# Side-chain preferences at the interface between a minibinder and a gp6-like connector protein

## The starting design and its pose

The starting design was a 66-residue minibinder that laid its first helix across a largely helical surface of the target, a phage gp6-like head-tail connector protein from Nitrosomonadaceae. All structures and effects described here were predicted, and none rests on a binding measurement.

Target sequence: MPVKLITAPSSEPITLTEAKAQARFTSSAEDTFITDLIGQARELCESDTGLSLMPQTWELSLDNFADEMWLQHPPVTSITSIKYTDTNGVEQTLASTEYVLDAASDMKARVVLAVDKSWPDVYTGVNNVRILYVAGYASAAAVPKQLKRWMLIHINDWFKNREPIVIGTISSRIDHFDHLLDRYRIWGA

Starting design: SYFNTPEEDAQREKETSALLDLVEAVSQYEDDGDKEGARKALAEFKKEATPKYFDKIAKFYEEKLA

Modelled complex:
């Protein structure tokens, strides 16, 4: 399913104070570097788990409406809009009264028809339905503690060893470090 | 996990916390030489861990802390 990040999170799940305490570092000399490591740890945790750790906006593109339209990168909190290309090739915004977000499970969310409604017909082809939605924990305090500890461990390891995660490199000193998140990992959500 | 009972989920939480404690203790050992602290954390992890899922992790740290 083609899903795209539209708006990255504007805040981090780990504070500079928390990261410095984990590293046992009290100076402000490395604040810019540690701030960068915080962002890298969040992105790595999000990539590994499939979760949205802080509020961010995603777009799901589908060829057509379906009875159930499953959203990725939980926890999903709201639908911003559903747009579609009508049979005349014109973009329309579907009224929010036409659908319901079912996010009762924090690990799975879907959009379904509201009672007594039907999906409109769409244009012939691909990507005729676009669901814009917000996902993420409401605050840093709402992020599961074990995920925050996982990120703090990585930040401290990278700070100590000066080897931040880069595409195609090993940044962890522990081969099985990624198994720590199995409890939270989304498999095909 | 999505498929866990409440008891299984509670057990997984304990195992994950014990593994995080172990990783942090090993990091501290690498910083200050407190091998005994890391070995204690390994012993606690082995008490909590379901062997099927964590045997390779336990063996890795046993060798590292030998």

On binder helix 1, Leu19, Leu20 and Val23 covered a hydrophobic patch formed by target Ile153, Phe177 and Leu180. Acidic binder residues around them paired with target Arg183, Arg149, Lys160 and Arg24. Helix 3 rested against target His176, and the binder's N-terminal loop reached target Lys108. Each candidate carried one substitution and was compared with the reference, the best design up to that point.

## Helix 1 and the target surface from Arg183 to Ile153

The first candidate had asparagine in place of Thr16, which lay against target Gln146. Predicted affinity fell, and no reliable pose emerged. Asparagine lacks threonine's methyl group, so poorer packing was a plausible cause.

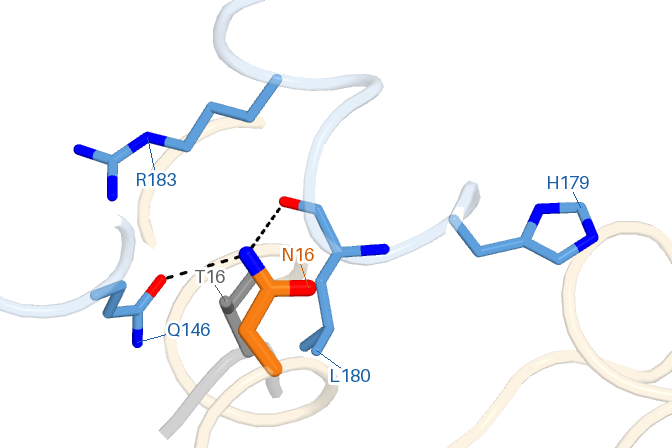
Asparagine (orange) in place of Thr16 (gray), with target Gln146, His179, Leu180 and Arg183 in blue. Only one of the repeated predictions is pictured each time, with dashes for its possible hydrogen bonds; a bond that most other predictions lack is treated as absent in the text.

Isoleucine in place of Val23 enlarged a side chain that touched target Ile153 and Phe177. Predicted affinity held steady, and the substitution was not kept. Isoleucine met the same two residues, suggesting that the extra carbon fitted but added little.

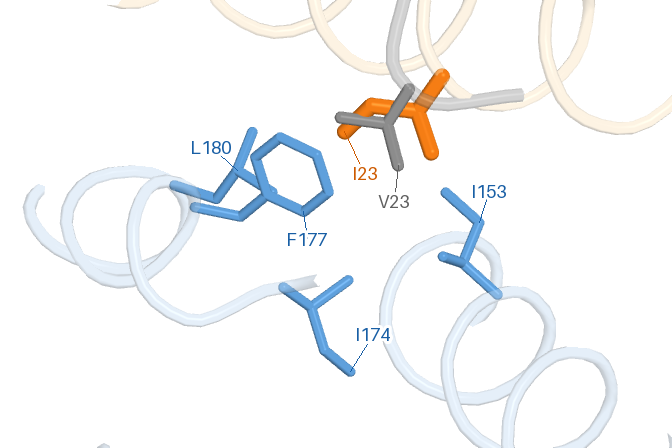
Isoleucine in place of Val23, with target Ile153, Ile174, Phe177 and Leu180.

Tryptophan was then put in place of Glu13, which lay along target Arg183, formed a salt bridge with it and made a backbone hydrogen bond to target Gln146. This lowered predicted affinity. The binder could not be placed reliably, perhaps because a bulky, neutral ring could not replace the charge pair.

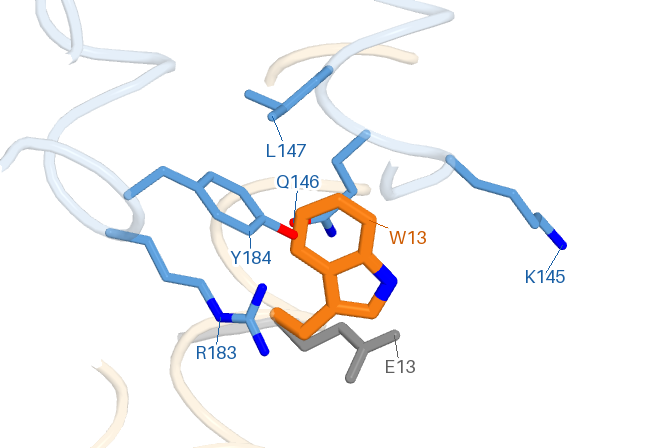
Tryptophan in place of Glu13, laid onto the earlier design's pose, with target Gln146, Arg183 and Tyr184.

Tyrosine in place of Glu13 brought a smaller ring to the same contacts. Again predicted affinity fell and the pose was uncertain, consistent with a preference for an acid beside target Arg183.

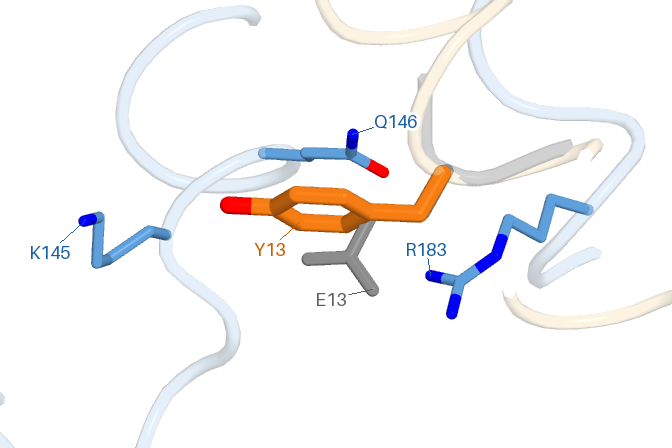
Tyrosine in place of Glu13, laid onto the earlier design's pose, with target Lys145, Gln146 and Arg183.

One turn earlier, glutamate in place of Asp9 lengthened another salt-bridge partner of target Arg183. With predicted affinity essentially unchanged, the starting design remained the reference. The bridge persisted, and binder Gln28 gained a hydrogen bond to target Arg24. The flexible Arg183 apparently accommodated either acid.

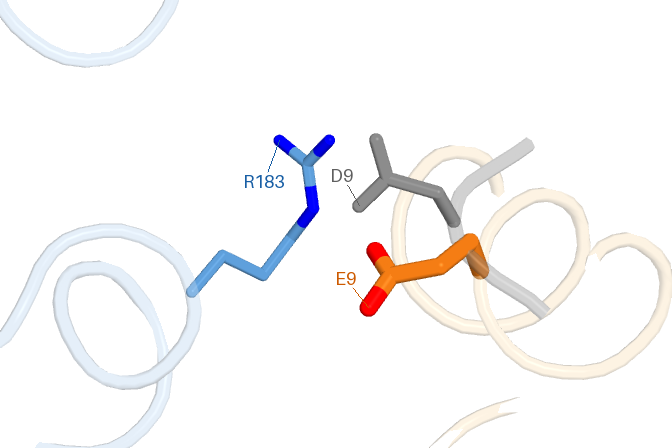
Glutamate in place of Asp9, with target Arg183.

## The hydrophobic patch and its polar borders

Glutamine in place of Ser27 altered a residue that hydrogen-bonded to target Asn156 and Lys160. Predicted affinity rose sharply, and this candidate became the reference. Gln27 kept the bond to Asn156 and made another to the backbone of target Ile153. Its greater reach probably let it secure this end of the helix to the main chain, a less mobile partner than a lysine tip.

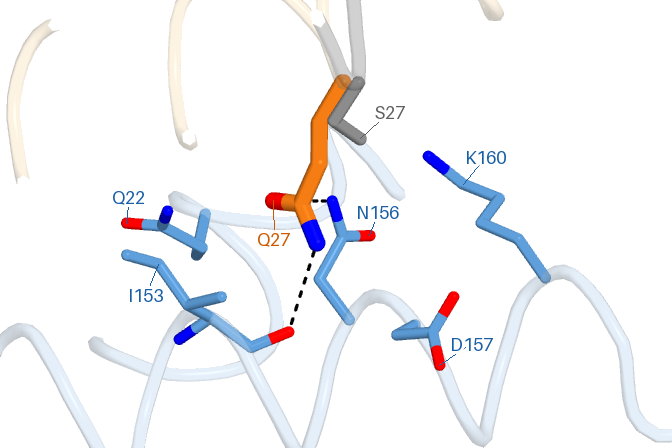
Glutamine in place of Ser27, with target Ile153, Asn156, Asp157 and Lys160.

The next candidate carried aspartate in place of Glu24, which paired with target Arg149 and leaned on target Ile153. A large fall in predicted affinity followed, with no dependable pose. Since the charge was conserved, the likely causes were aspartate's shorter reach and lower helix propensity.

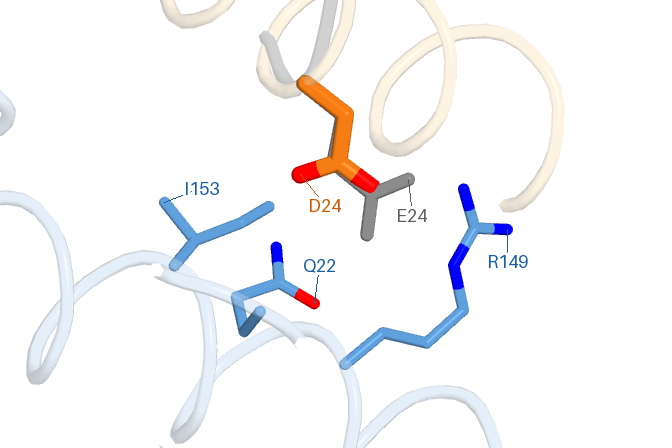
Aspartate in place of Glu24, laid onto the earlier design's pose, with target Gln22, Arg149 and Ile153.

Glycine in place of Leu19 removed a side chain that sat against target Leu180. Predicted affinity rose, and Gly19 joined Gln27 in the reference. Glycine only grazed Leu180, but binder Thr16 now hydrogen-bonded to that residue's backbone, while binder Leu20 and Phe54 reached target Trp150 and His179, respectively. Although glycine usually destabilizes helices, the loss of bulk may have let its neighbours settle closer to the target.

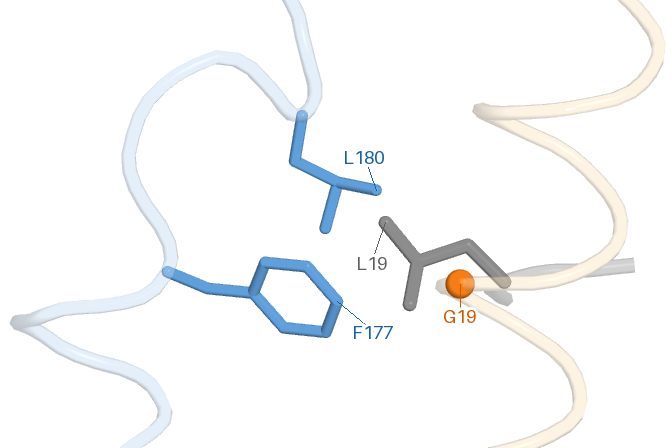
Glycine in place of Leu19, with target Phe177 and Leu180.

Tyrosine in place of Glu13 was tried again in this reference, where the glutamate still engaged target Gln146 and Arg183. Predicted affinity fell steeply. Tyr13 lay against Gln146 in a shifted pose, and binder Thr16 and Gln27 lost their hydrogen bonds to the target backbone. New contacts, including binder Arg12 with target Tyr184, apparently did not compensate. The Glu13 salt bridge may thus have helped hold the helix in register.

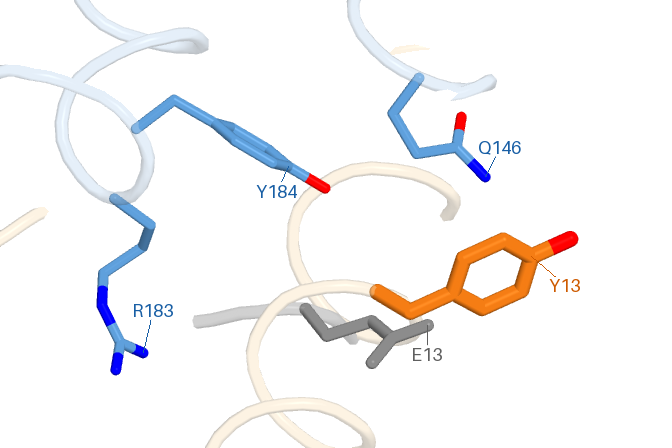
Tyrosine in place of Glu13, with target Gln146, Arg183 and Tyr184.

Methionine in place of Gln27 removed the amide that both touched and hydrogen-bonded to target Ile153 and Asn156. The result was a fall in predicted affinity. Methionine lay against target Asp157 and Ile174, the binder moved, and its Glu13 lost the bridge to target Arg183. Taken with serine, this suggested that the position needed both length and hydrogen bonding.

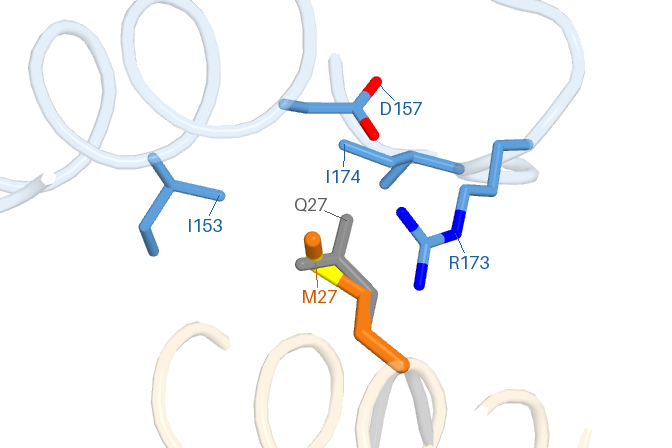
Methionine in place of Gln27, with the old binder laid onto the new pose beside target Ile153, Asp157, Arg173 and Ile174.

Aspartate in place of Ser17 added a charge where serine, in this reference, only brushed target Gln146 and Arg149. The substitution raised predicted affinity and was carried forward. Asp17 hydrogen-bonded to Gln146 and formed a salt bridge with Arg149, probably turning a loose contact into a firm one. The binder's N-terminus also engaged further, with Ser1 bonding backbone to backbone with target Arg183, and Tyr2 meeting target Tyr184 and Ile186.

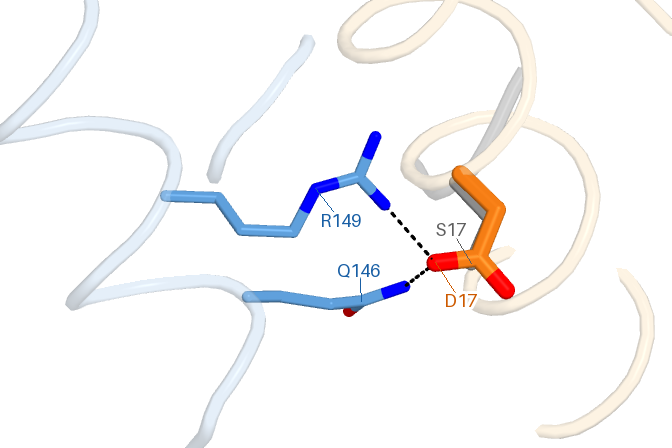
Aspartate in place of Ser17, with target Gln146 and Arg149.

## The N-terminal loop, the Arg149 site and helix 3

Glutamine in place of Tyr2 removed a ring that nestled among target Leu51, Met107, Tyr184 and Ile186 and hydrogen-bonded to target Tyr137. Predicted affinity scarcely moved, and the reference stood. Gln2 made only glancing contact with target Lys108, Ile186 and Trp187, but binder Phe3 settled on Trp187, possibly offsetting the loss.

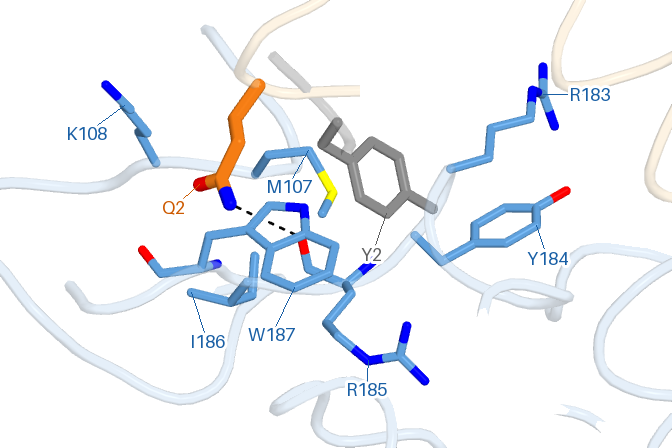
Glutamine in place of Tyr2, with target Met107, Lys108, Tyr184, Ile186 and Trp187.

On helix 3, phenylalanine in place of Tyr53 took the hydroxyl from a ring adjoining target His179. This made no appreciable difference to predicted affinity. Phe53 hardly reached the histidine, implying that the contact had contributed little.

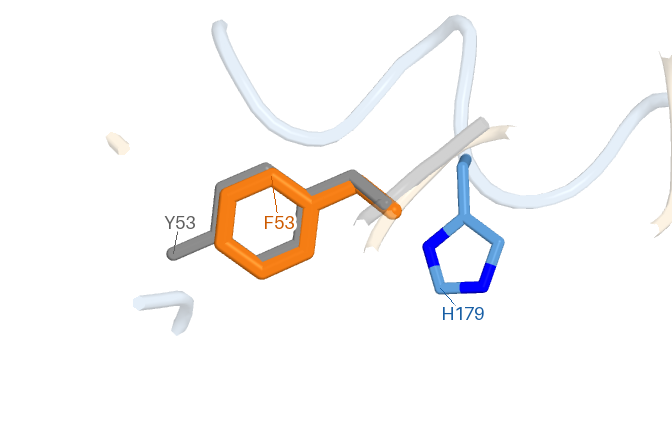
Phenylalanine in place of Tyr53, with target His179.

Asparagine in place of Asp17 neutralized the partner of target Gln146 and Arg149. Predicted affinity stayed level, so aspartate was retained. Asn17 hydrogen-bonded to both residues, and binder Tyr2 gained a main-chain bond to target Arg185. The advantage over serine therefore seemed to come from polar reach more than charge.

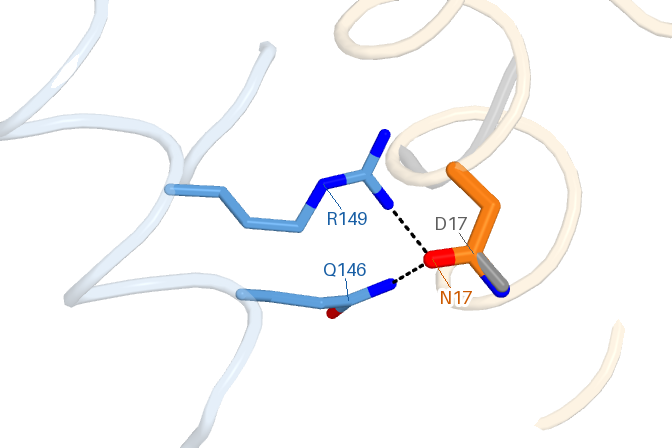
Asparagine in place of Asp17, with target Gln146 and Arg149.

Another candidate had asparagine in place of Lys56, which skimmed target Asp175, His176 and Asp178. It roughly matched the reference in predicted affinity. Asn56 made no lasting contact with the target, suggesting that the lysine had gained little from the nearby acids.

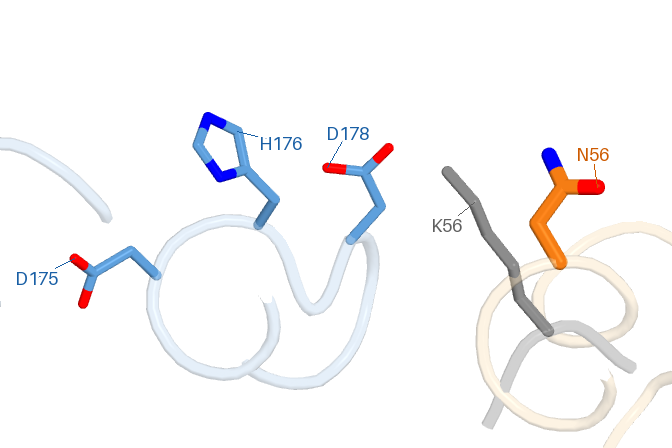
Asparagine in place of Lys56, with target Asp175, His176 and Asp178.

Tyrosine in place of Phe60 added a hydroxyl to a ring resting on target His176. Predicted affinity was much as before. Tyr60 preserved the contact, which presumably depended on the ring alone.

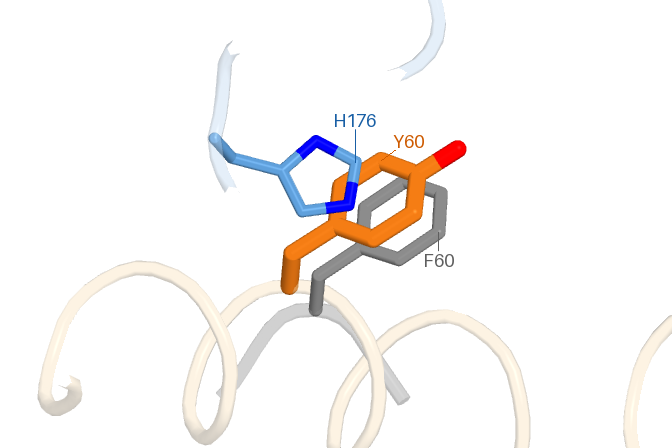
Tyrosine in place of Phe60, with target His176.

In the N-terminal loop, tyrosine in place of Phe3 changed a residue that lay against target Lys108. There was no clear change in predicted affinity, and the reference was kept. Tyr3 met target Trp187, while binder Tyr2 exchanged target Tyr184 for Lys108. The loop appeared to have several comparable arrangements.

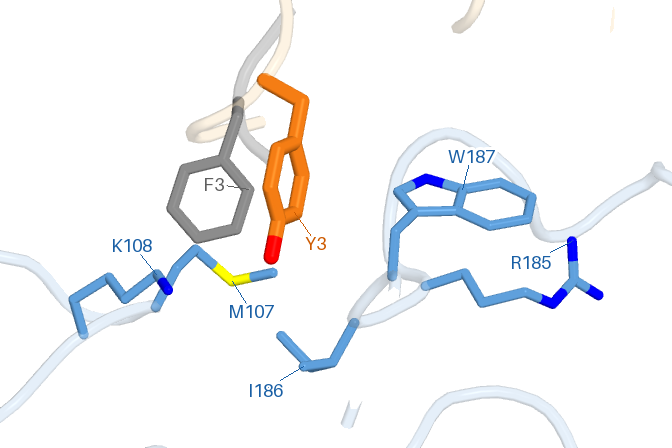
Tyrosine in place of Phe3, with target Met107, Lys108, Arg185, Ile186 and Trp187.

## The interface as a whole

The best design combined aspartate in place of Ser17, glycine in place of Leu19 and glutamine in place of Ser27. Its predicted affinity was far above that of the starting design, and its interface was modelled with confidence.

Final design: SYFNTPEEDAQREKETDAGLDLVEAVQQYEDDGDKEGARKALAEFKKEATPKYFDKIAKFYEEKLA

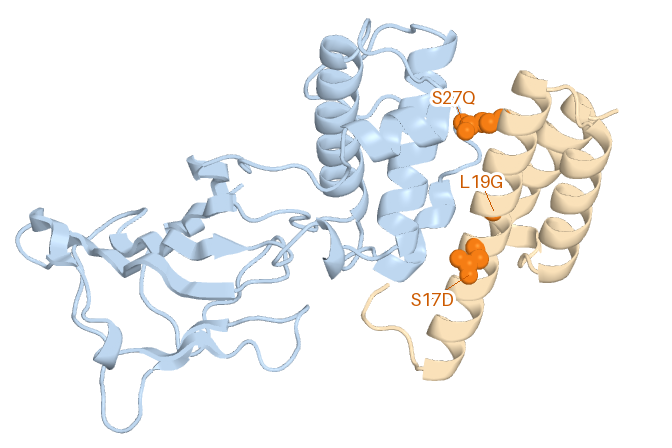
The final complex, with the target in pale blue, the binder in pale orange and the side chains that differ from the start as orange spheres.

The predictions favored an interface carried by binder helix 1, with a hydrophobic centre of Leu20 and either valine or isoleucine at position 23. Around it they favored Glu13 facing target Arg183, Thr16 beside target Gln146, aspartate or asparagine at position 17, and Glu24 spanning target Arg149 and Ile153. Position 27 did best with glutamine, long and polar enough to bond to the target backbone, and position 19 did better with glycine than with leucine. The substitutions tried at position 9, in the N-terminal loop and on helix 3 made little difference. The predictions argued against aromatic rings at position 13, asparagine at 16, a shorter acid at 24 and methionine at 27.